# A nanobody interface with an NYN domain-containing protein

The binder covers a mixed surface on an NYN domain-containing protein from Camelimonas fluminis, made of helices with exposed nonpolar side chains, the loops beside them and an arginine-rich strand. It is a nanobody (VHH) of 115 residues. All structures and outcomes here are computed rather than measured, so every effect on binding is a prediction.

Target: MTPPERVALFIDGPNFHGTARSLNISVDYAKLRDFFSRDATMVRAYFYTALRDNEDDPVRPLVDWMAYNHYRVVSKIAKEYEAHFGGRRLKGNMDVEIAVDALDISPHIDHLILFTGDGDFRRLIEAVQDKGRRVTVGTP

Starting binder: QVQLQESGGGLVQAGGSLRLSCAASGSIFINDLMTWYRQAPGKQREWVATMVLPGGARYASSVEGRFTLSRDNAKNTVYLQMNSLKPEDTAVYYCNLGDLTTEYWGQGTQVTVSS

Folding the sequences together gives this model.
Amino acid sequence: MTPPERVALFIDGPNFHGTARSLNISVDYAKLRDFFSRDATMVRAYFYTALRDNEDDPVRPLVDWMAYNHYRVVSKIAKEYEAHFGGRRLKGNMDVEIAVDALDISPHIDHLILFTGDGDFRRLIEAVQDKGRRVTVGTP
Amino acid sequence: QVQLQESGGGLVQAGGSLRLSCAASGSIFINDLMTWYRQAPGKQREWVATMVLPGGARYASSVEGRFTLSRDNAKNTVYLQMNSLKPEDTAVYYCNLGDLTTEYWGQGTQVTVSS
């Protein structure tokens, strides 16, 4: 009897959300995690996001929900902003954090699933594949 | 490009109700975070409520059970129904629309609750 495939899920929160918004596609993060868990062992599901440096950050209620729903949330405090059409946008990304975690977990999984909207992860994908792991790049 | 307009504030007696509206220019994406904050004179801005996915809401403990979020996608509008109002609910109420990195603020609407 072959044991279930071991998988890790990586969601680049801002890029994934931005892509879903541009495509007008609703995202249910609990169903997304469950979809990849049905015929595999989910070793870890990561969710990456930046946070503002105050306690009234509107993203914090979502982060709390994600953690309660079996995501490992990886966050960092954004320090820079830029103007964005009557509002503001946090500067920076989580590409380094994703790459480090993906390389760190890769010996413990068979399949790496990466959801991002605009990251350049070619080198990471090649490195994981060179270790004999499958990589799937998804979009919403 | 997104602009938010709050409305529905005013003067109301304690125990009364008000419904605040936040209308957005253009379509509100269903996964966007819609948040209400309030600020009383001389105090720090305080989180009141956030609509989170999928269709859930989170409330500050000071308002839970009395305030309810809802949305009307056809009108691109989010509502805050405020019941059983207390003098300590007196504040300017602000609407915030954002995704995980981008946010927009409305100009605020005054709510005054008299004894």

Numbering is sequential along each chain and follows no antibody scheme. At the start, the binder's CDR1 lies against target residues H17 to V27, CDR2 meets the target's P61, and CDR3 reaches from the target's P14 to the strand at R88 and L90. Each variant is compared with the parent, the best design up to that point. Replaced residues always belong to the binder, and the partners they touch belong to the target.

## Charged contacts in CDR1 and CDR2

In D32K+R58K, the original D32 forms a salt bridge with the target's R21, and R58 rests against P61. The modelled interface deteriorates sharply, and the variant cannot be placed reliably. Lysine at 32 would put a positive charge beside R21, a plausible cause, although R58K may contribute.

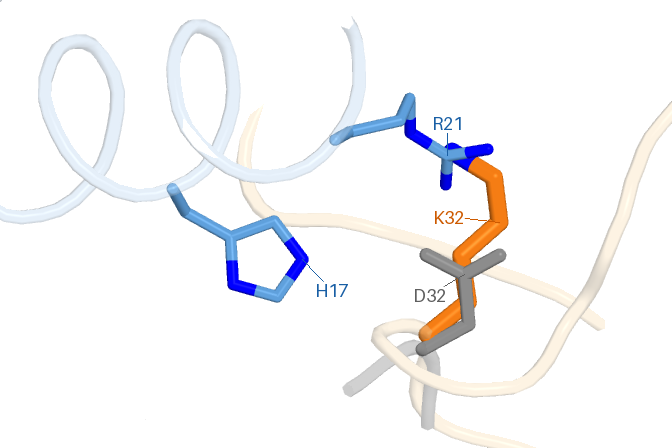
D32K near target H17 and R21, overlaid on the parent's pose, with the old side chain gray, the new one orange and target residues blue. Each close-up shows one of several predicted models, with close polar atoms joined by dashes; some don't hold up in repeat predictions, and the text doesn't count them.

## CDR3 and its partners

L100Y+T101M changes a leucine nestled among the target's G13, P14, H17, F47 and V59, and a threonine that touches P14 and pairs its backbone with L90. The modelled interface deteriorates, leaving no dependable pose. Both new side chains are larger and may crowd this enclosed site.

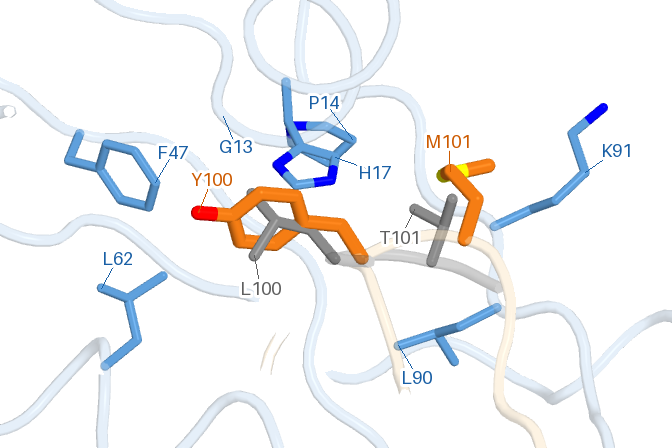
L100Y+T101M with target G13, P14, H17, F47 and L90.

D99E+L100V alters the same leucine along with D99, which lies against the target's H17. A large deterioration of the modelled interface follows, with no trustworthy placement. Valine is shorter and branches nearer the backbone, so the site may need leucine's shape, though neither variant changes L100 alone.

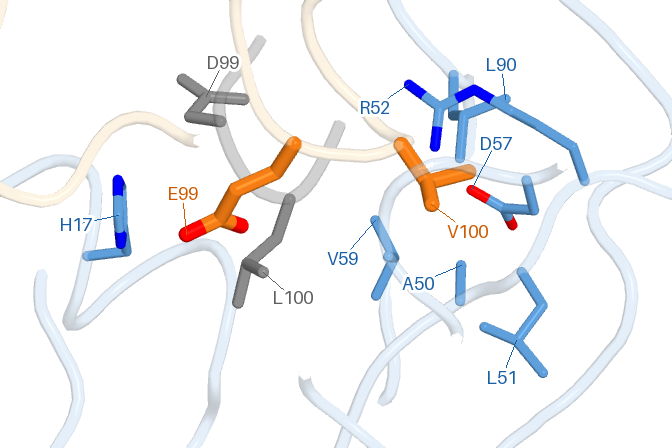
D99E+L100V overlaid on the parent's pose, near target H17, V59 and L90.

T102V+E103D replaces a threonine touching the target's H84 and a glutamate that forms salt bridges with R52 and R88 and a backbone hydrogen bond with R88. The modelled interface improves, and this variant becomes the parent. V102 lies against R89, while D103 keeps the glutamate's interactions and adds close contact with R88. A shorter acid and a nonpolar neighbour may fit the strand more snugly, but their contributions cannot be separated.

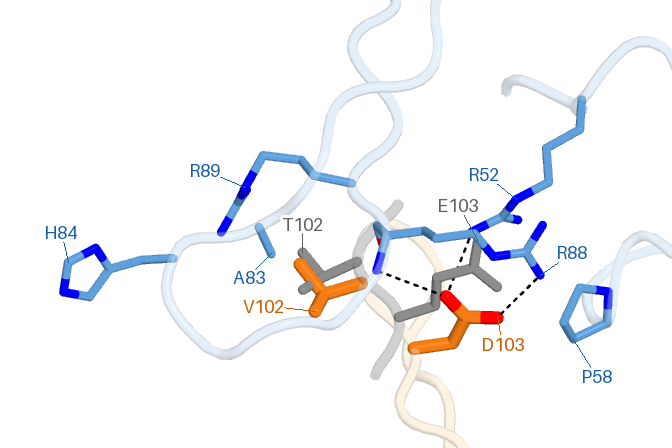
T102V+E103D with target R52, H84, R88 and R89.

R58Y+D103Q changes that aspartate and the binder's R58, which in this parent touches P61 and W65 and forms a salt bridge with D64. Here the modelled interface deteriorates. Y58 touches and hydrogen-bonds to W65, and Q103 contacts R52 and P58 while keeping the backbone bond to R88. Both positions lose their salt bridges, which probably outweighs a new one between binder D99 and target R21.

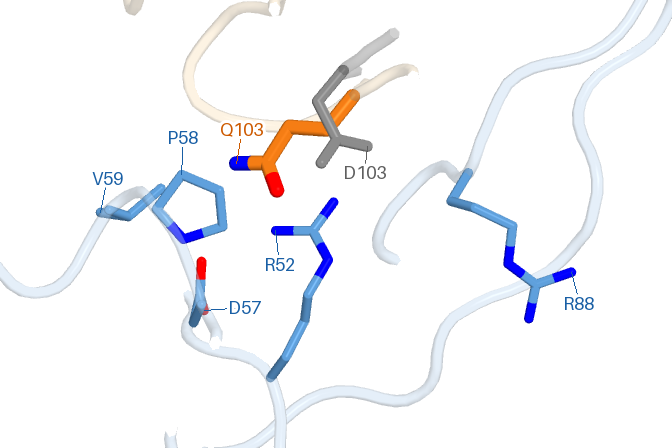
D103Q with target R52, P58 and R88.

R58K+Y104I pairs another replacement of R58 with one at Y104, which only grazes the target's G87. The modelled interface deteriorates greatly, and the binder's position becomes uncertain. Lysine keeps the charge but lacks arginine's flat, multiply hydrogen-bonding tip, which may matter near D64 and W65. Losing the tyrosine could also be responsible.

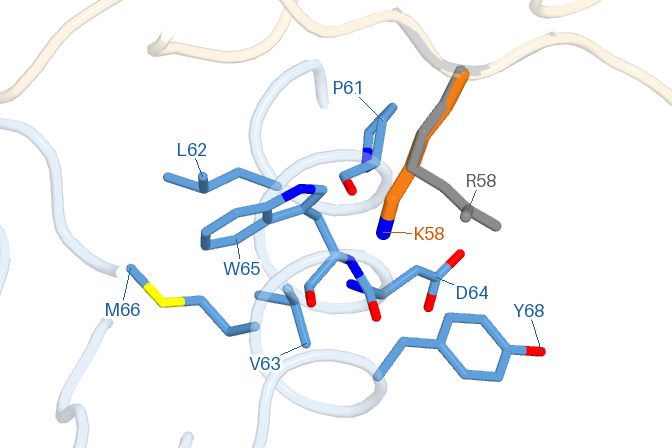
R58K overlaid on the parent's pose, near target P61, D64 and W65.

V102I+Y104L modifies the valine against the target's R89 and the same tyrosine near G87. Again the modelled interface deteriorates markedly, without a reliable pose. The parent's sparse contacts at these positions do not explain so large an effect.

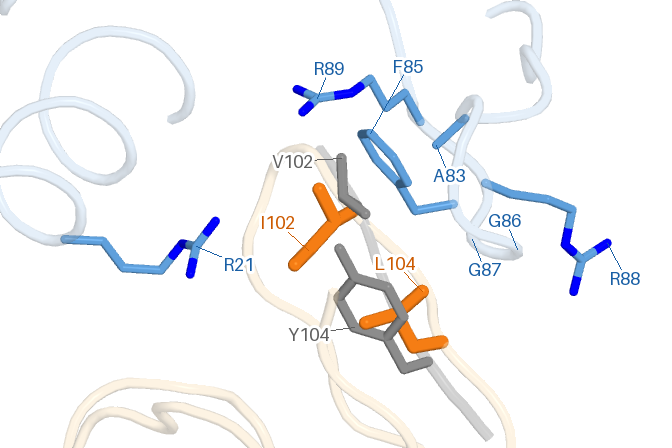
V102I+Y104L with target G87, R88 and R89.

## CDR2 beside the target's W65

In L53S+G55L, the original leucine has no persistent target contact, and the glycine's backbone hydrogen-bonds to W65. The modelled interface improves, and both replacements pass into the parent. S53 also stays clear of the target, whereas L55 lies against D28 and W65. Elsewhere, binder D103 gains contact with P58 and binder L100 loses F47. Covering the tryptophan with a nonpolar side chain is a likely benefit, though serine may help indirectly.

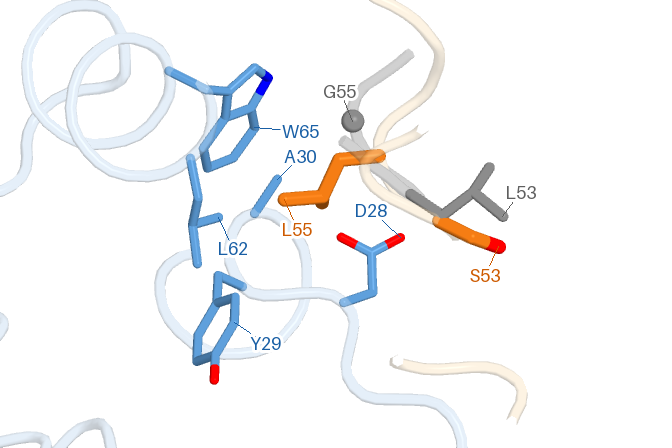
L53S+G55L with target D28, L62 and W65.

## CDR1 and the CDR3 strand contacts

T35N+V102I changes a threonine that brushes the target's P58 and the valine against R89. The result is a deterioration of the modelled interface. N35 touches P58 and I102 still meets R89, but other contacts shift: binder F29 and D99 gain H17, while N31 loses its backbone bond to H17 and L55 loses D28. No single cause stands out. Because I102 is compatible with a pose here, the earlier collapse with V102I+Y104L more likely involves Y104L.

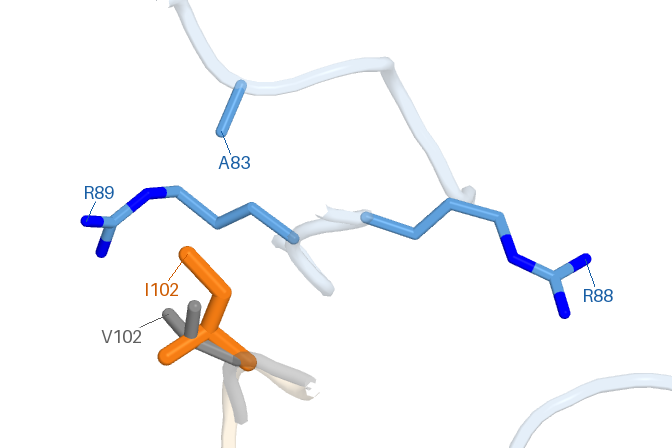
V102I with target A83, R88 and R89.

F29W enlarges a ring that rests against the target's R21 and N24. With this replacement alone, the modelled interface deteriorates. W29 reaches the same partners, and binder D103 loses contact with P58. The extra bulk finds no new partner and may shift the binder slightly.

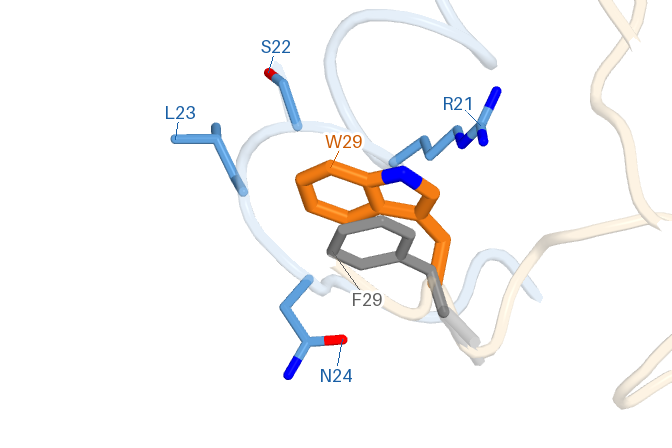
F29W with target R21 and N24.

F29I+L33N changes the same ring together with a leucine touching the target's V59. The modelled interface deteriorates severely, and no credible pose emerges. Isoleucine lacks a flat face to lay along R21, and asparagine would put a polar group against a nonpolar patch. Either could be costly.

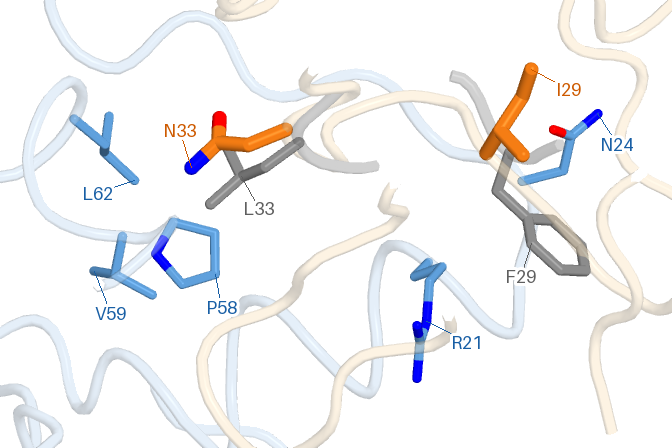
F29I+L33N with target R21, N24 and V59.

I30S+D103Q replaces an isoleucine against the target's S26 and the aspartate that pairs with R52 and R88. The modelled interface deteriorates. S30 hydrogen-bonds to S26, and Q103 again keeps the backbone bond but no salt bridges. Binder P54 and L55 also lose their contacts with V27 and D28. Both D103Q variants fare worse, suggesting that the charge matters, although each carries another replacement.

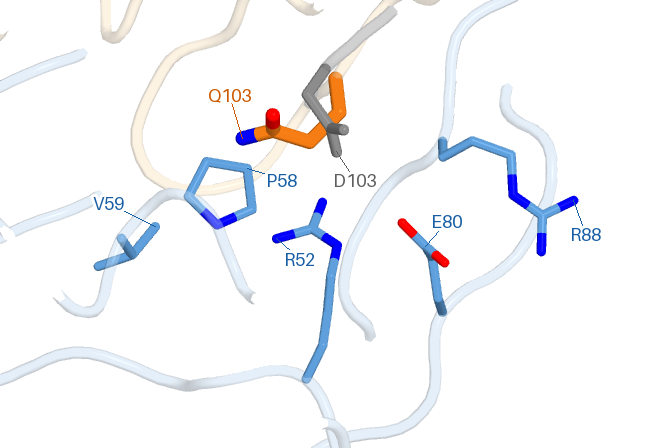
D103Q with target R52, P58 and R88.

## Contacts along the target's helices and adjoining loops

T50N+Y104A alters a threonine against the target's P61 and the tyrosine against G87. The deterioration of the modelled interface is large, and no pose can be trusted. Asparagine may suit the proline surface poorly. However, every variant lacking Y104 loses its pose, which hints that the tyrosine supports the CDR3 conformation.

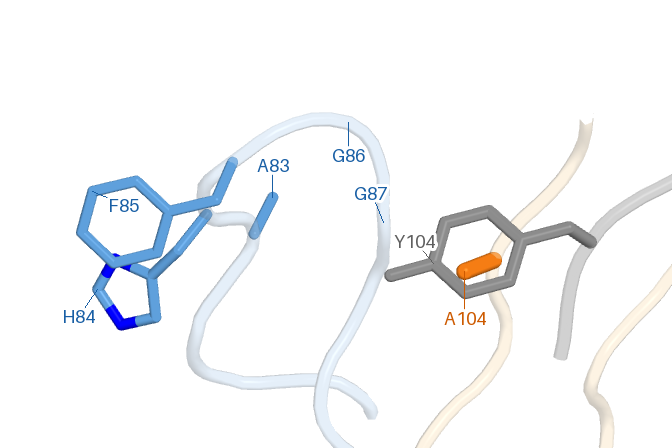
Y104A with target F85, G86 and G87.

In N31H+N96E, the original N31 touches the target's S26 and V27, hydrogen-bonds to the V27 backbone and bonds to H17 through its own backbone. N96 touches P58. The modelled interface deteriorates steeply, leaving the placement unresolved. Histidine may not reproduce the amide's bonding geometry, and glutamate would bring negative charge near the target's acidic D56 and D57.

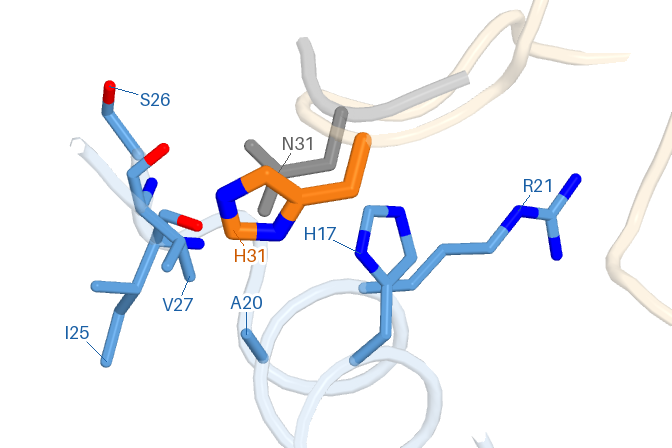
N31H overlaid on the parent's pose, near target H17, S26 and V27.

F29G+T35N removes the ring beside the target's R21 and N24 and changes the threonine near P58. Once more the modelled interface deteriorates heavily, with no dependable pose. T35N retains a pose when paired with V102I, so suspicion falls mainly on the glycine, which gives up the ring's contacts and may loosen CDR1.

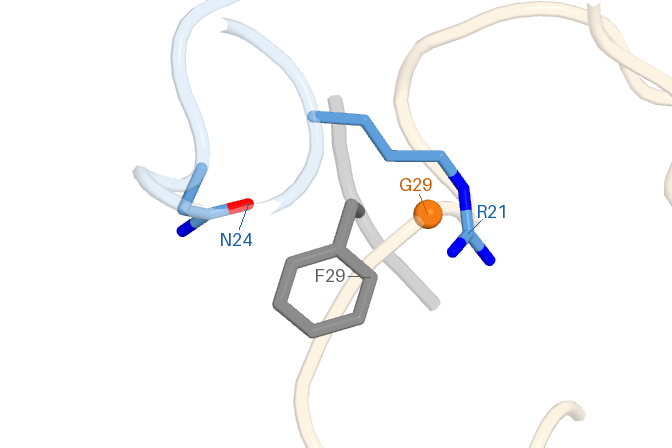
F29G with target R21 and N24.

## CDR3 between the target's R89 and P58

V102D puts an acid in place of the valine lying against the target's R89. The modelled interface deteriorates. D102 keeps that contact and adds a salt bridge with R89, but binder R45 now sits close to the like-charged target R88, and binder D103 loses P58. An exposed salt bridge often yields little because both charges must shed water, and this one apparently does not offset the rearrangement.

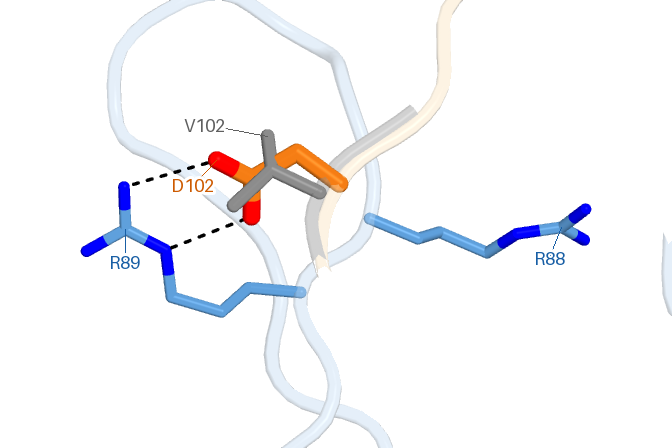
V102D with target R88 and R89.

G98Y introduces a ring at a glycine with no lasting target contact. The modelled interface improves, and the variant becomes the parent. Y98 lies against P58 and V59, probably filling vacant space over this nonpolar patch. Binder F29 and D32 gain contact with H17 and L33 gains L62, while N31 loses its links to H17 and S26 and L55 loses D28. As the only replacement, G98Y accounts for the net gain.

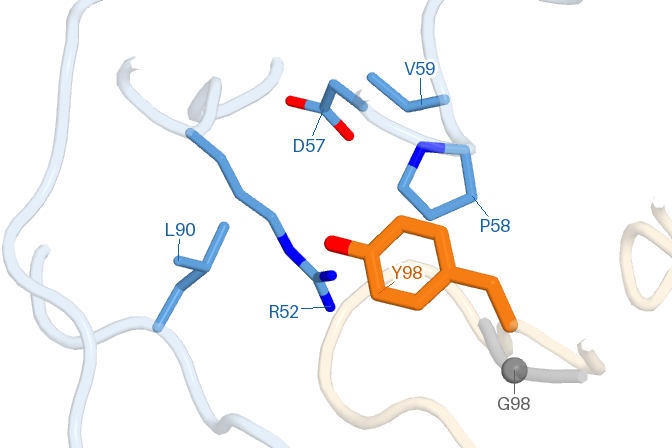
G98Y with target R52, P58 and V59.

## The resulting interface

The best design overall carries L53S+G55L+G98Y+T102V+E103D. Its modelled interface is confidently placed and greatly improved over the start.

Final binder: QVQLQESGGGLVQAGGSLRLSCAASGSIFINDLMTWYRQAPGKQREWVATMVSPLGARYASSVEGRFTLSRDNAKNTVYLQMNSLKPEDTAVYYCNLYDLTVDYWGQGTQVTVSS

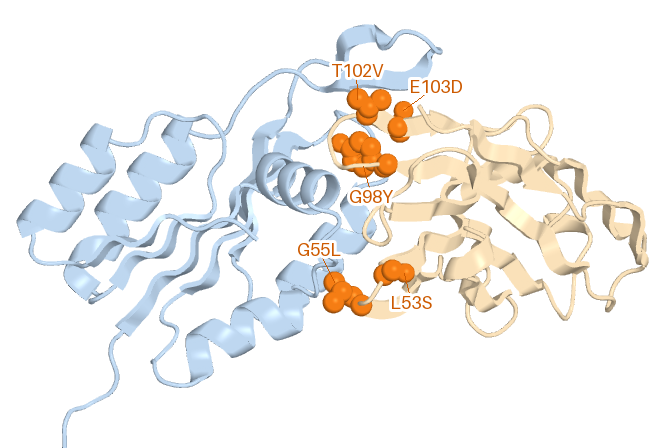
The whole final complex, with the target pale blue, the binder pale orange and side chains that differ from the start as orange spheres.

The predictions favor nonpolar cover for the target's helices and the adjoining P58. On the binder, this means tyrosine at 98 over P58 and V59, leucine at 33 against V59 and L62, and leucine at 100 among G13, P14, H17 and L62. Leucine at 55, introduced together with S53, covers W65, while binder W47, T50 and R58 surround the target's P61. Phenylalanine is preferred at binder position 29, along the helix bearing H17 and R21.

The favored polar contacts are specific. Binder D32 and D99 pair with the target's R21, D103 with R52, and R45 with D56. Binder N31, T101 and D103 hydrogen-bond to the target backbone at V27, L90 and R88, respectively. Against the target's R89, valine at 102 does better than aspartate, despite the salt bridge that aspartate offers.

The predictions disfavor tryptophan at binder position 29 and an acid at 102, each tested alone. Paired replacements argue less directly against reversing the charge at 32, neutralizing 103, resizing L100, shrinking F29, or replacing N31, R58 or Y104, even though that tyrosine makes little direct contact with the target.